Side-chain replacements in a nanobody directed at a translation elongation factor-like protein

A phenylalanine on a strand, just ahead of a loop bearing proline, histidine and valine, marks the site studied here on a translation elongation factor-like protein from Candidatus Berkelbacteria. All structures and binding effects were computed, and none was measured.

Target sequence: MLDFMVYNNIEEIIKKGDKMVEGKNEGVFIGEITHFFPHVSAAVVKVESPIKIGDQIKIVAANGDQFEQEISSIQIDKKEIEEASVGDEIGLKVDQKVHQGMKVYKI

Starting nanobody sequence: EVQLVESGGGLVQPGGSLRLSCAASGRTSSIDEMAWFRQAPGQEREFVAGIALSIGFILYADSVRGRFTNSRDNSKNTLYLQMNSLRAEDTAVYYCAAIRLRRSGGGTSDYGYIYWGQGTLVTVSS

This is the structural model for those sequences.
Amino acid sequence: MLDFMVYNNIEEIIKKGDKMVEGKNEGVFIGEITHFFPHVSAAVVKVESPIKIGDQIKIVAANGDQFEQEISSIQIDKKEIEEASVGDEIGLKVDQKVHQGMKVYKI
Amino acid sequence: EVQLVESGGGLVQPGGSLRLSCAASGRTSSIDEMAWFRQAPGQEREFVAGIALSIGFILYADSVRGRFTNSRDNSKNTLYLQMNSLRAEDTAVYYCAAIRLRRSGGGTSDYGYIYWGQGTLVTVSS
């Protein structure tokens, strides 16, 4: 009975979740937010995949809350930059309040 | 504690320029953001420009973008606001603020404490 239940449940979950299980396709992982500065609306991210101004991103909290935005500003040391490379620690303008631990994906 | 002293306000004609300074002293190493706010008579205090000190991220309010430049001299612990193309609606008392954010592992980078300067008056009038 256990094998029968697991088999049926797995197959049903897979079929029901064809669109919803697409969620593991969040896009390319950019990095995790390590800090947020609320008055300048900037998140600190150490970049693990390249990004540039105009890219579409999704920011996802552990509790499932998420939002999408276009990248409008990336700064390092008071200077606006057009693109960030792997290993850069950047300030990223965010459209909504964020917190440490949220994950950023390029979509 | 942190003390902030603004200077550079005054009377200027429309289209003119002023440079505000905010000298910070005291326990400044604990400050996470510095910003300029302004308050016109009968209005609420509004954000003008700010900087996140550790990463050097600068933000401007839409109403001043392109006309005002925020900068910092690390060696002097001084925040500057260069104000160009001034308009009558820029008339206000300008306040420097230094913000210490709360250190929280729960992702709460909300208010810890805000230190305010005394303000400096900017009047834009013909």

Residues are numbered sequentially along each chain, without an antibody numbering scheme. In the starting model, binder D32, E33, A52, I55 and L101 surrounded that phenylalanine, target F37, while binder F57 lay against the neighbouring strands. Each variant was built on and compared with the template, the best design up to that point. All replacements were in the binder.

Variant 1. The replacements E33->L, L59->I and G107->T were modelled together and appeared to impair binding severely. No reliable complex emerged. In the template, E33 in CDR1 had hydrogen-bonded to target H39 and to the backbone of H39 and V40, which a leucine side chain cannot do. This was a plausible cause, although isoleucine may also have disturbed the packing of L59 against target V40 and K93. G107 had no stable contact to lose.

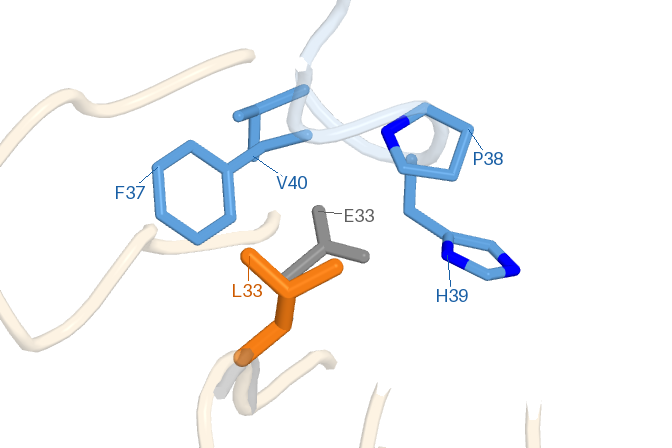
E33->L laid onto the template's pose near target F37, H39 and V40, with the old side chain gray, the new one orange and target residues blue. The close-ups each come from a single predicted structure, whose polar contacts are dashed; the text follows the consensus of the predictions, so the two can differ.

Variant 2. Introduced into the template, D32->E, G56->D and L101->D produced a loss in predicted binding. E32 gained a hydrogen bond to target H35, and D56 kept the backbone bond to target K78. However, D101 gave up the leucine's packing on target F37 and P38, a nonpolar surface ill suited to a carboxylate. Elsewhere, the hydrogen bonds from binder E33 to target H39 and from binder I55 to target D77 disappeared, as did binder I51's contact with K78.

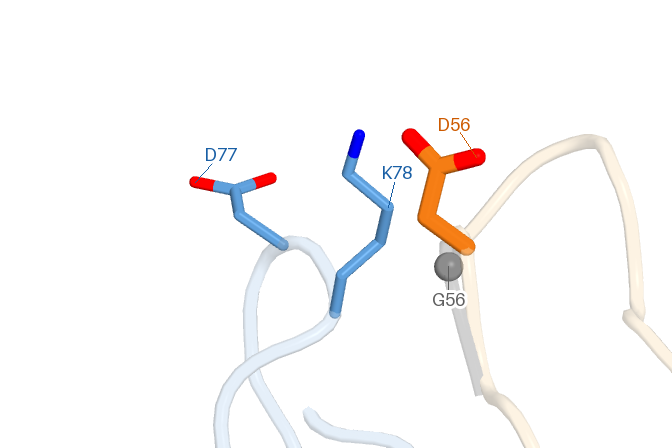
G56->D beside target D77 and K78.

Variant 3. With A52->I, I55->V, G56->S and Y111->N, predicted binding trailed that of the template by a wide margin, and the nanobody could not be placed with confidence. In CDR2, A52 and I55 had both rested on target F37, with I55 also reaching V44. Enlarging one and shortening the other may have spoiled that fit, and serine may have restricted the backbone at position 56. Y111 had made no lasting contact.

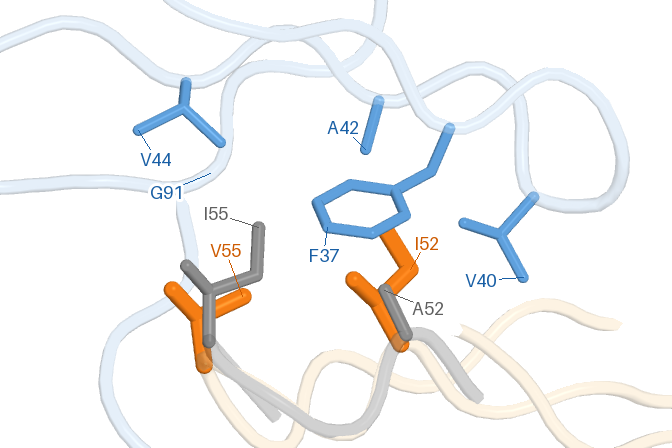
I55->V and A52->I laid onto the template's pose near target F37, V40 and V44.

Variant 4. The variant carrying D32->F, E33->D, F57->T and R103->H was expected to bind far less tightly than the template. Its position on the target was unresolved. F57 had covered target V40, A42, Q75, G91, L92 and K93, a patch too broad for threonine, and the shorter D33 may have fallen short of the target's H39 loop. Neither effect could be separated from the other replacements.

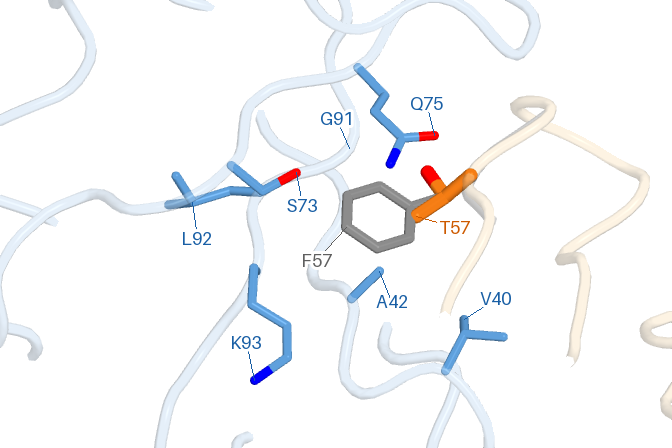
F57->T laid onto the template's pose near target A42, Q75, G91 and K93.

Variant 5. Given D32->G and S109->T, the nanobody was predicted to associate less readily than the template. Glycine left only a marginal contact with target F37, and T109 merely grazed target K97. Binder Y111 took up packing on target P38, but L101 lost it. Thinner coverage of F37 may have contributed to the decline.

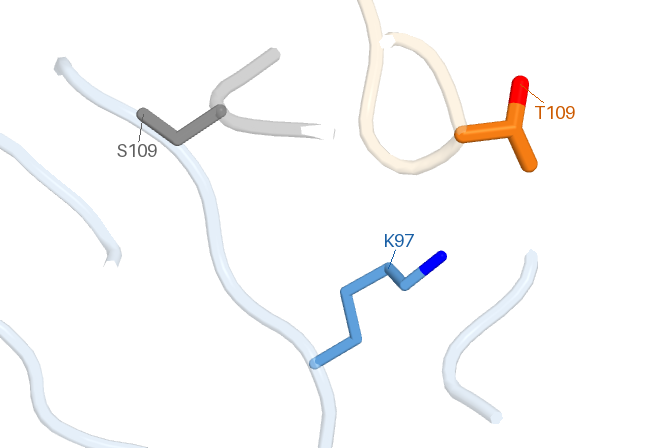
S109->T near target K97, with the template laid onto the variant's pose.

Variant 6. The combination modelled here was I58->L, R102->I and G107->D, and it appeared to enhance binding. L58 preserved the backbone hydrogen bond to target Q75 and the packing on K78. Position 102 remained without a stable contact, and D107 only brushed target H99. The clearest gain was indirect, a hydrogen bond from binder R103 to target H35, which suggested that CDR3 had shifted. All three replacements entered the template.

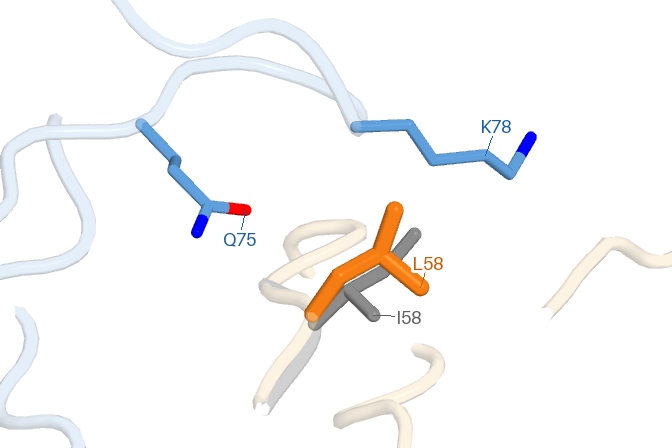
I58->L beside target Q75 and K78.

Variant 7. Together, G50->L, G56->P, L58->I and D110->S produced a large loss in predicted binding. No dependable pose was obtained. Proline lacks an amide hydrogen and constrains the chain, so it probably disrupted the backbone pairing of G56 with target K78. Serine could not keep the salt bridge that D110 made with target K97 in this template, and leucine added bulk where G50 had just touched target V40. Isoleucine at 58 had already been accommodated in the starting design.

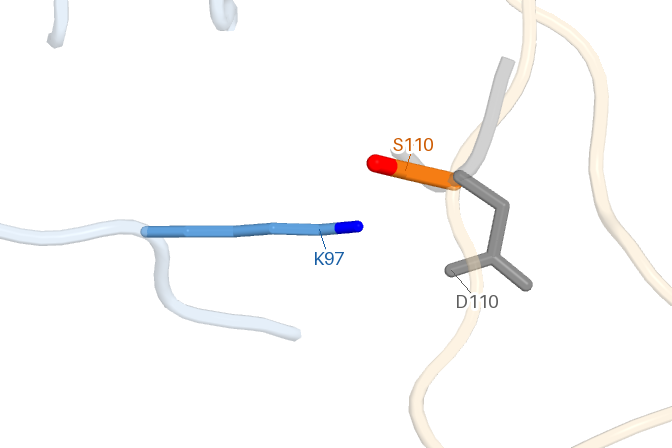
D110->S laid onto the template's pose near target K97.

Variant 8. Computed binding by the G50->P, G56->A, F57->M and L58->E variant fell far below that of the template. The complex was too uncertain to interpret. Positions 56 and 58 had supplied backbone hydrogen bonds to target K78 and Q75, with the F57 ring packed between them. Flexible methionine may have replaced that flat ring poorly, while the loss of both glycines may have distorted CDR2.

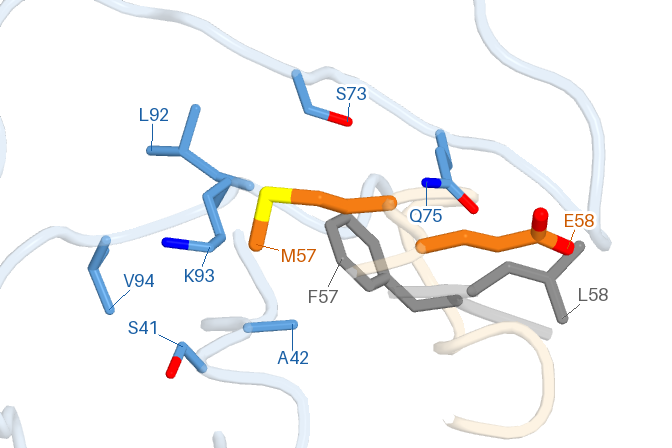
F57->M and L58->E laid onto the template's pose near target A42, Q75, L92 and K93.

Variant 9. The D32->M and F57->L variant was expected to bind much less tightly than the template. It yielded no trustworthy pose. Leucine retained the hydrophobicity of F57 but not its planar face, suggesting that shape mattered over target G91 and L92. Methionine, replacing an aspartate that had packed on target F37, could also have contributed.

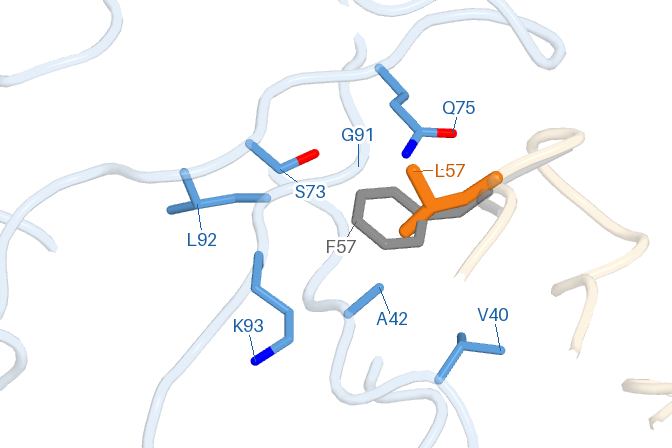
F57->L laid onto the template's pose near target V40, A42, G91 and L92.

Variant 10. After R103->Y, D107->G, Y111->L and Y113->D, the nanobody was predicted to associate more readily than the template. The contacts did not explain this. Y103 lost the arginine's hydrogen bond to target H35, the restored G107 still only skimmed target H99, and positions 111 and 113 made no stable contact before or after. The salt bridge from binder D110 to target K97 also vanished, so it was apparently dispensable. This variant became the template.

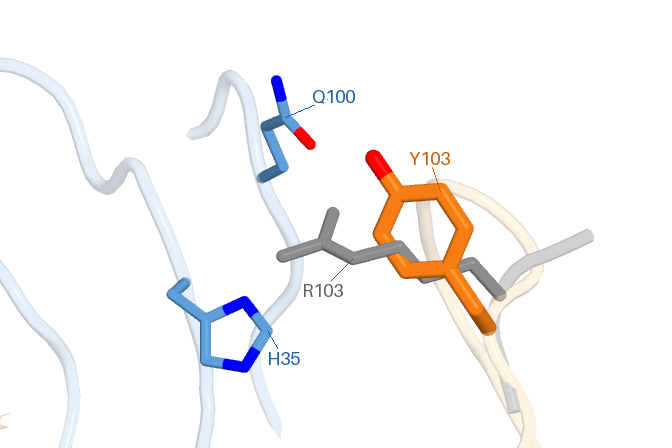
R103->Y near target H35 and Q100.

Variant 11. When A52->S and S109->N were modelled, they appeared to impair binding. S52 still packed on target F37, but placed a hydroxyl against a ring that probably suited alanine's methyl group better. N109 lost the serine's faint contact with target K97. New packing of binder I55 on target E89 did not compensate.

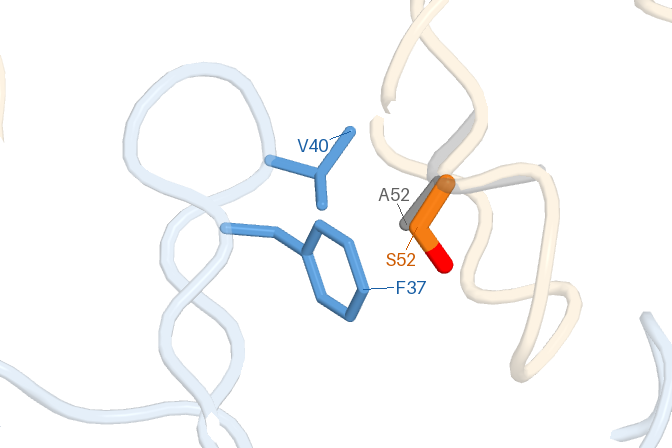
A52->S beside target F37 and V40.

Variant 12. Introduced into the template, S109->V and G112->K produced a gain in predicted binding. Whereas serine had only grazed target K97, V109 packed on target F36 and P38. An aromatic ring and a proline suit a compact nonpolar side chain, consistent with the poorer results of the variants bearing polar threonine or asparagine here. Position 112 formed no stable contact either way, so valine was the likelier contributor, though it was not tested alone. Both replacements were carried forward.

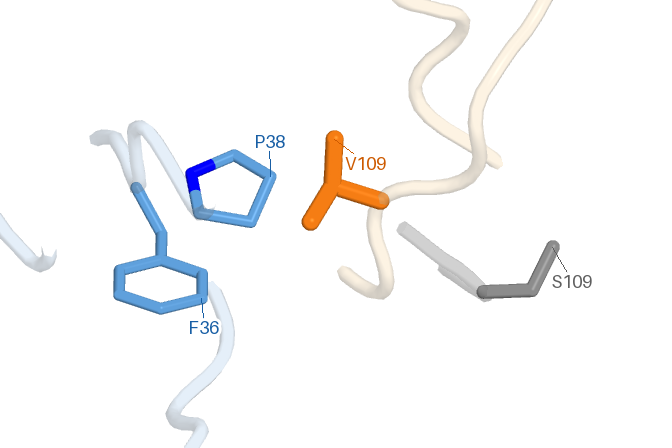
S109->V beside target F36 and P38, with the template laid onto the variant's pose.

Variant 13. With A52->V and L59->I, predicted binding lagged far behind that of the template, and no convincing placement was found. Both replacements introduced branching next to the backbone, where A52 had met target F37 and L59 had met target V40 and K93. The result echoed variants 1 and 3 and suggested a tight fit at one or both positions.

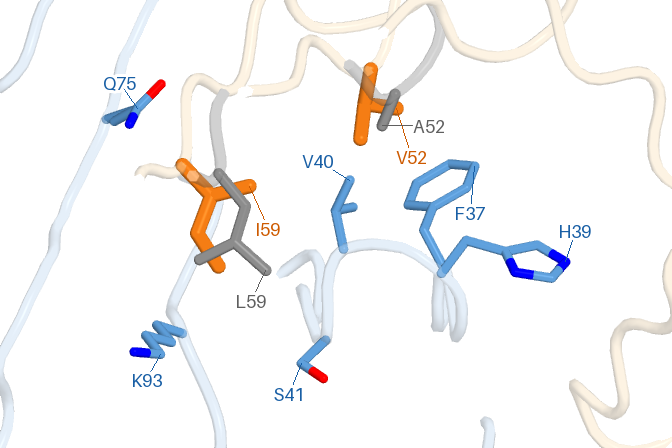
L59->I and A52->V near target F37, V40 and K93.

Variant 14. The variant combining D32->L, Y103->R, T108->Q and L111->I was expected to bind far more weakly than the template. Its pose was unreliable. In the current template, Y103 packed on target H35 and hydrogen-bonded to the F36 backbone, while T108 packed on target H99. Arginine had been tolerated at 103 earlier, so any penalty from it presumably depended on the remodelled CDR3. D32 and L111 had only lightly touched target F37 and H39, respectively.

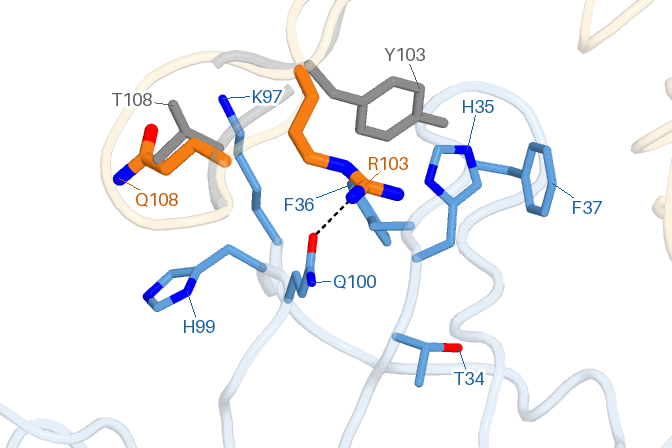
Y103->R and T108->Q near target H35, F36 and H99.

Variant 15. Carrying I55->P, F57->H and G106->Y, the nanobody was predicted to associate much less readily than the template. No binding mode could be assigned. Proline probably compromised I55's packing on target F37 and V44 and its backbone bond to D77. Histidine kept a ring at 57, though a smaller and more polar one, and tyrosine added bulk where G106 had skirted target H99 and Q100.

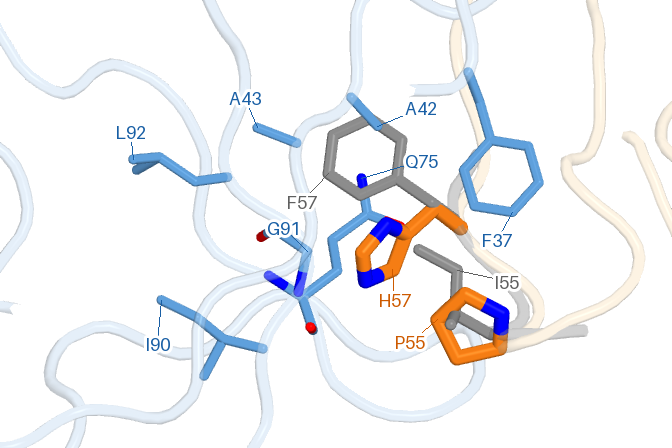
F57->H and I55->P laid onto the template's pose near target F37, A42, Q75 and G91.

Variant 16. The set F57->W, L101->M, G107->Q and V109->I was modelled and appeared to impair binding greatly, leaving the pose uncertain. Tryptophan may have been too large for the space F57 occupied. Glutamine may have strained the backbone hydrogen bond that G107 made with target Q100 in this template, while M101 and I109 altered the side chains packed around target P38.

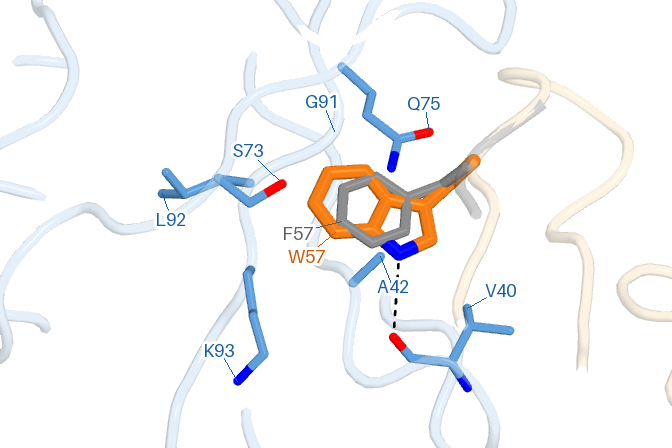
F57->W near target V40, A42, Q75, G91 and K93.

The best design overall was variant 12, which had a confidently modelled interface and was predicted to bind far better than the starting nanobody. It retained I58->L, R102->I, R103->Y, S109->V, Y111->L, G112->K and Y113->D, with position 107 back at glycine.

Final nanobody sequence: EVQLVESGGGLVQPGGSLRLSCAASGRTSSIDEMAWFRQAPGQEREFVAGIALSIGFLLYADSVRGRFTNSRDNSKNTLYLQMNSLRAEDTAVYYCAAIRLIYSGGGTVDLKDIYWGQGTLVTVSS

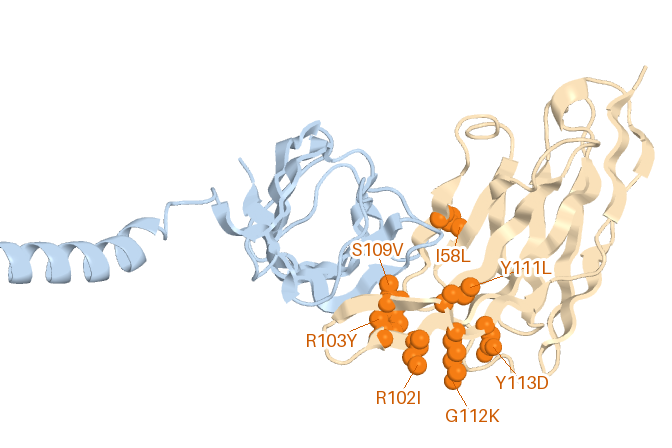
The final complex, with the target pale blue, the binder pale orange and side chains that differ from the start shown as orange spheres.

For this target, the predictions favored a conserved CDR2 core. Binder F57 covered the target patch from V40 and A42 to G91, L92 and K93, and every variant with a smaller, more polar or larger residue there fared far worse. Target F37 was best matched by a small nonpolar residue at binder position 52 and larger aliphatic residues at 55 and 101. The target's H39 loop suited glutamate at 33. Binder I55, G56 and L58 supplied backbone hydrogen bonds to target D77, K78 and Q75, and L59 packed on V40 and K93.

The predicted gains came with changes mostly in CDR3. The favored arrangement placed tyrosine at 103 against target H35, glycine at 107 beside Q100, threonine at 108 on H99 and valine at 109 on F36 and P38. The predictions discouraged proline in CDR2, branching near the backbone at 52 or 59, charge at 101, and departures from D32 or G56. Because replacements were always made in groups, each of these preferences remained an inference.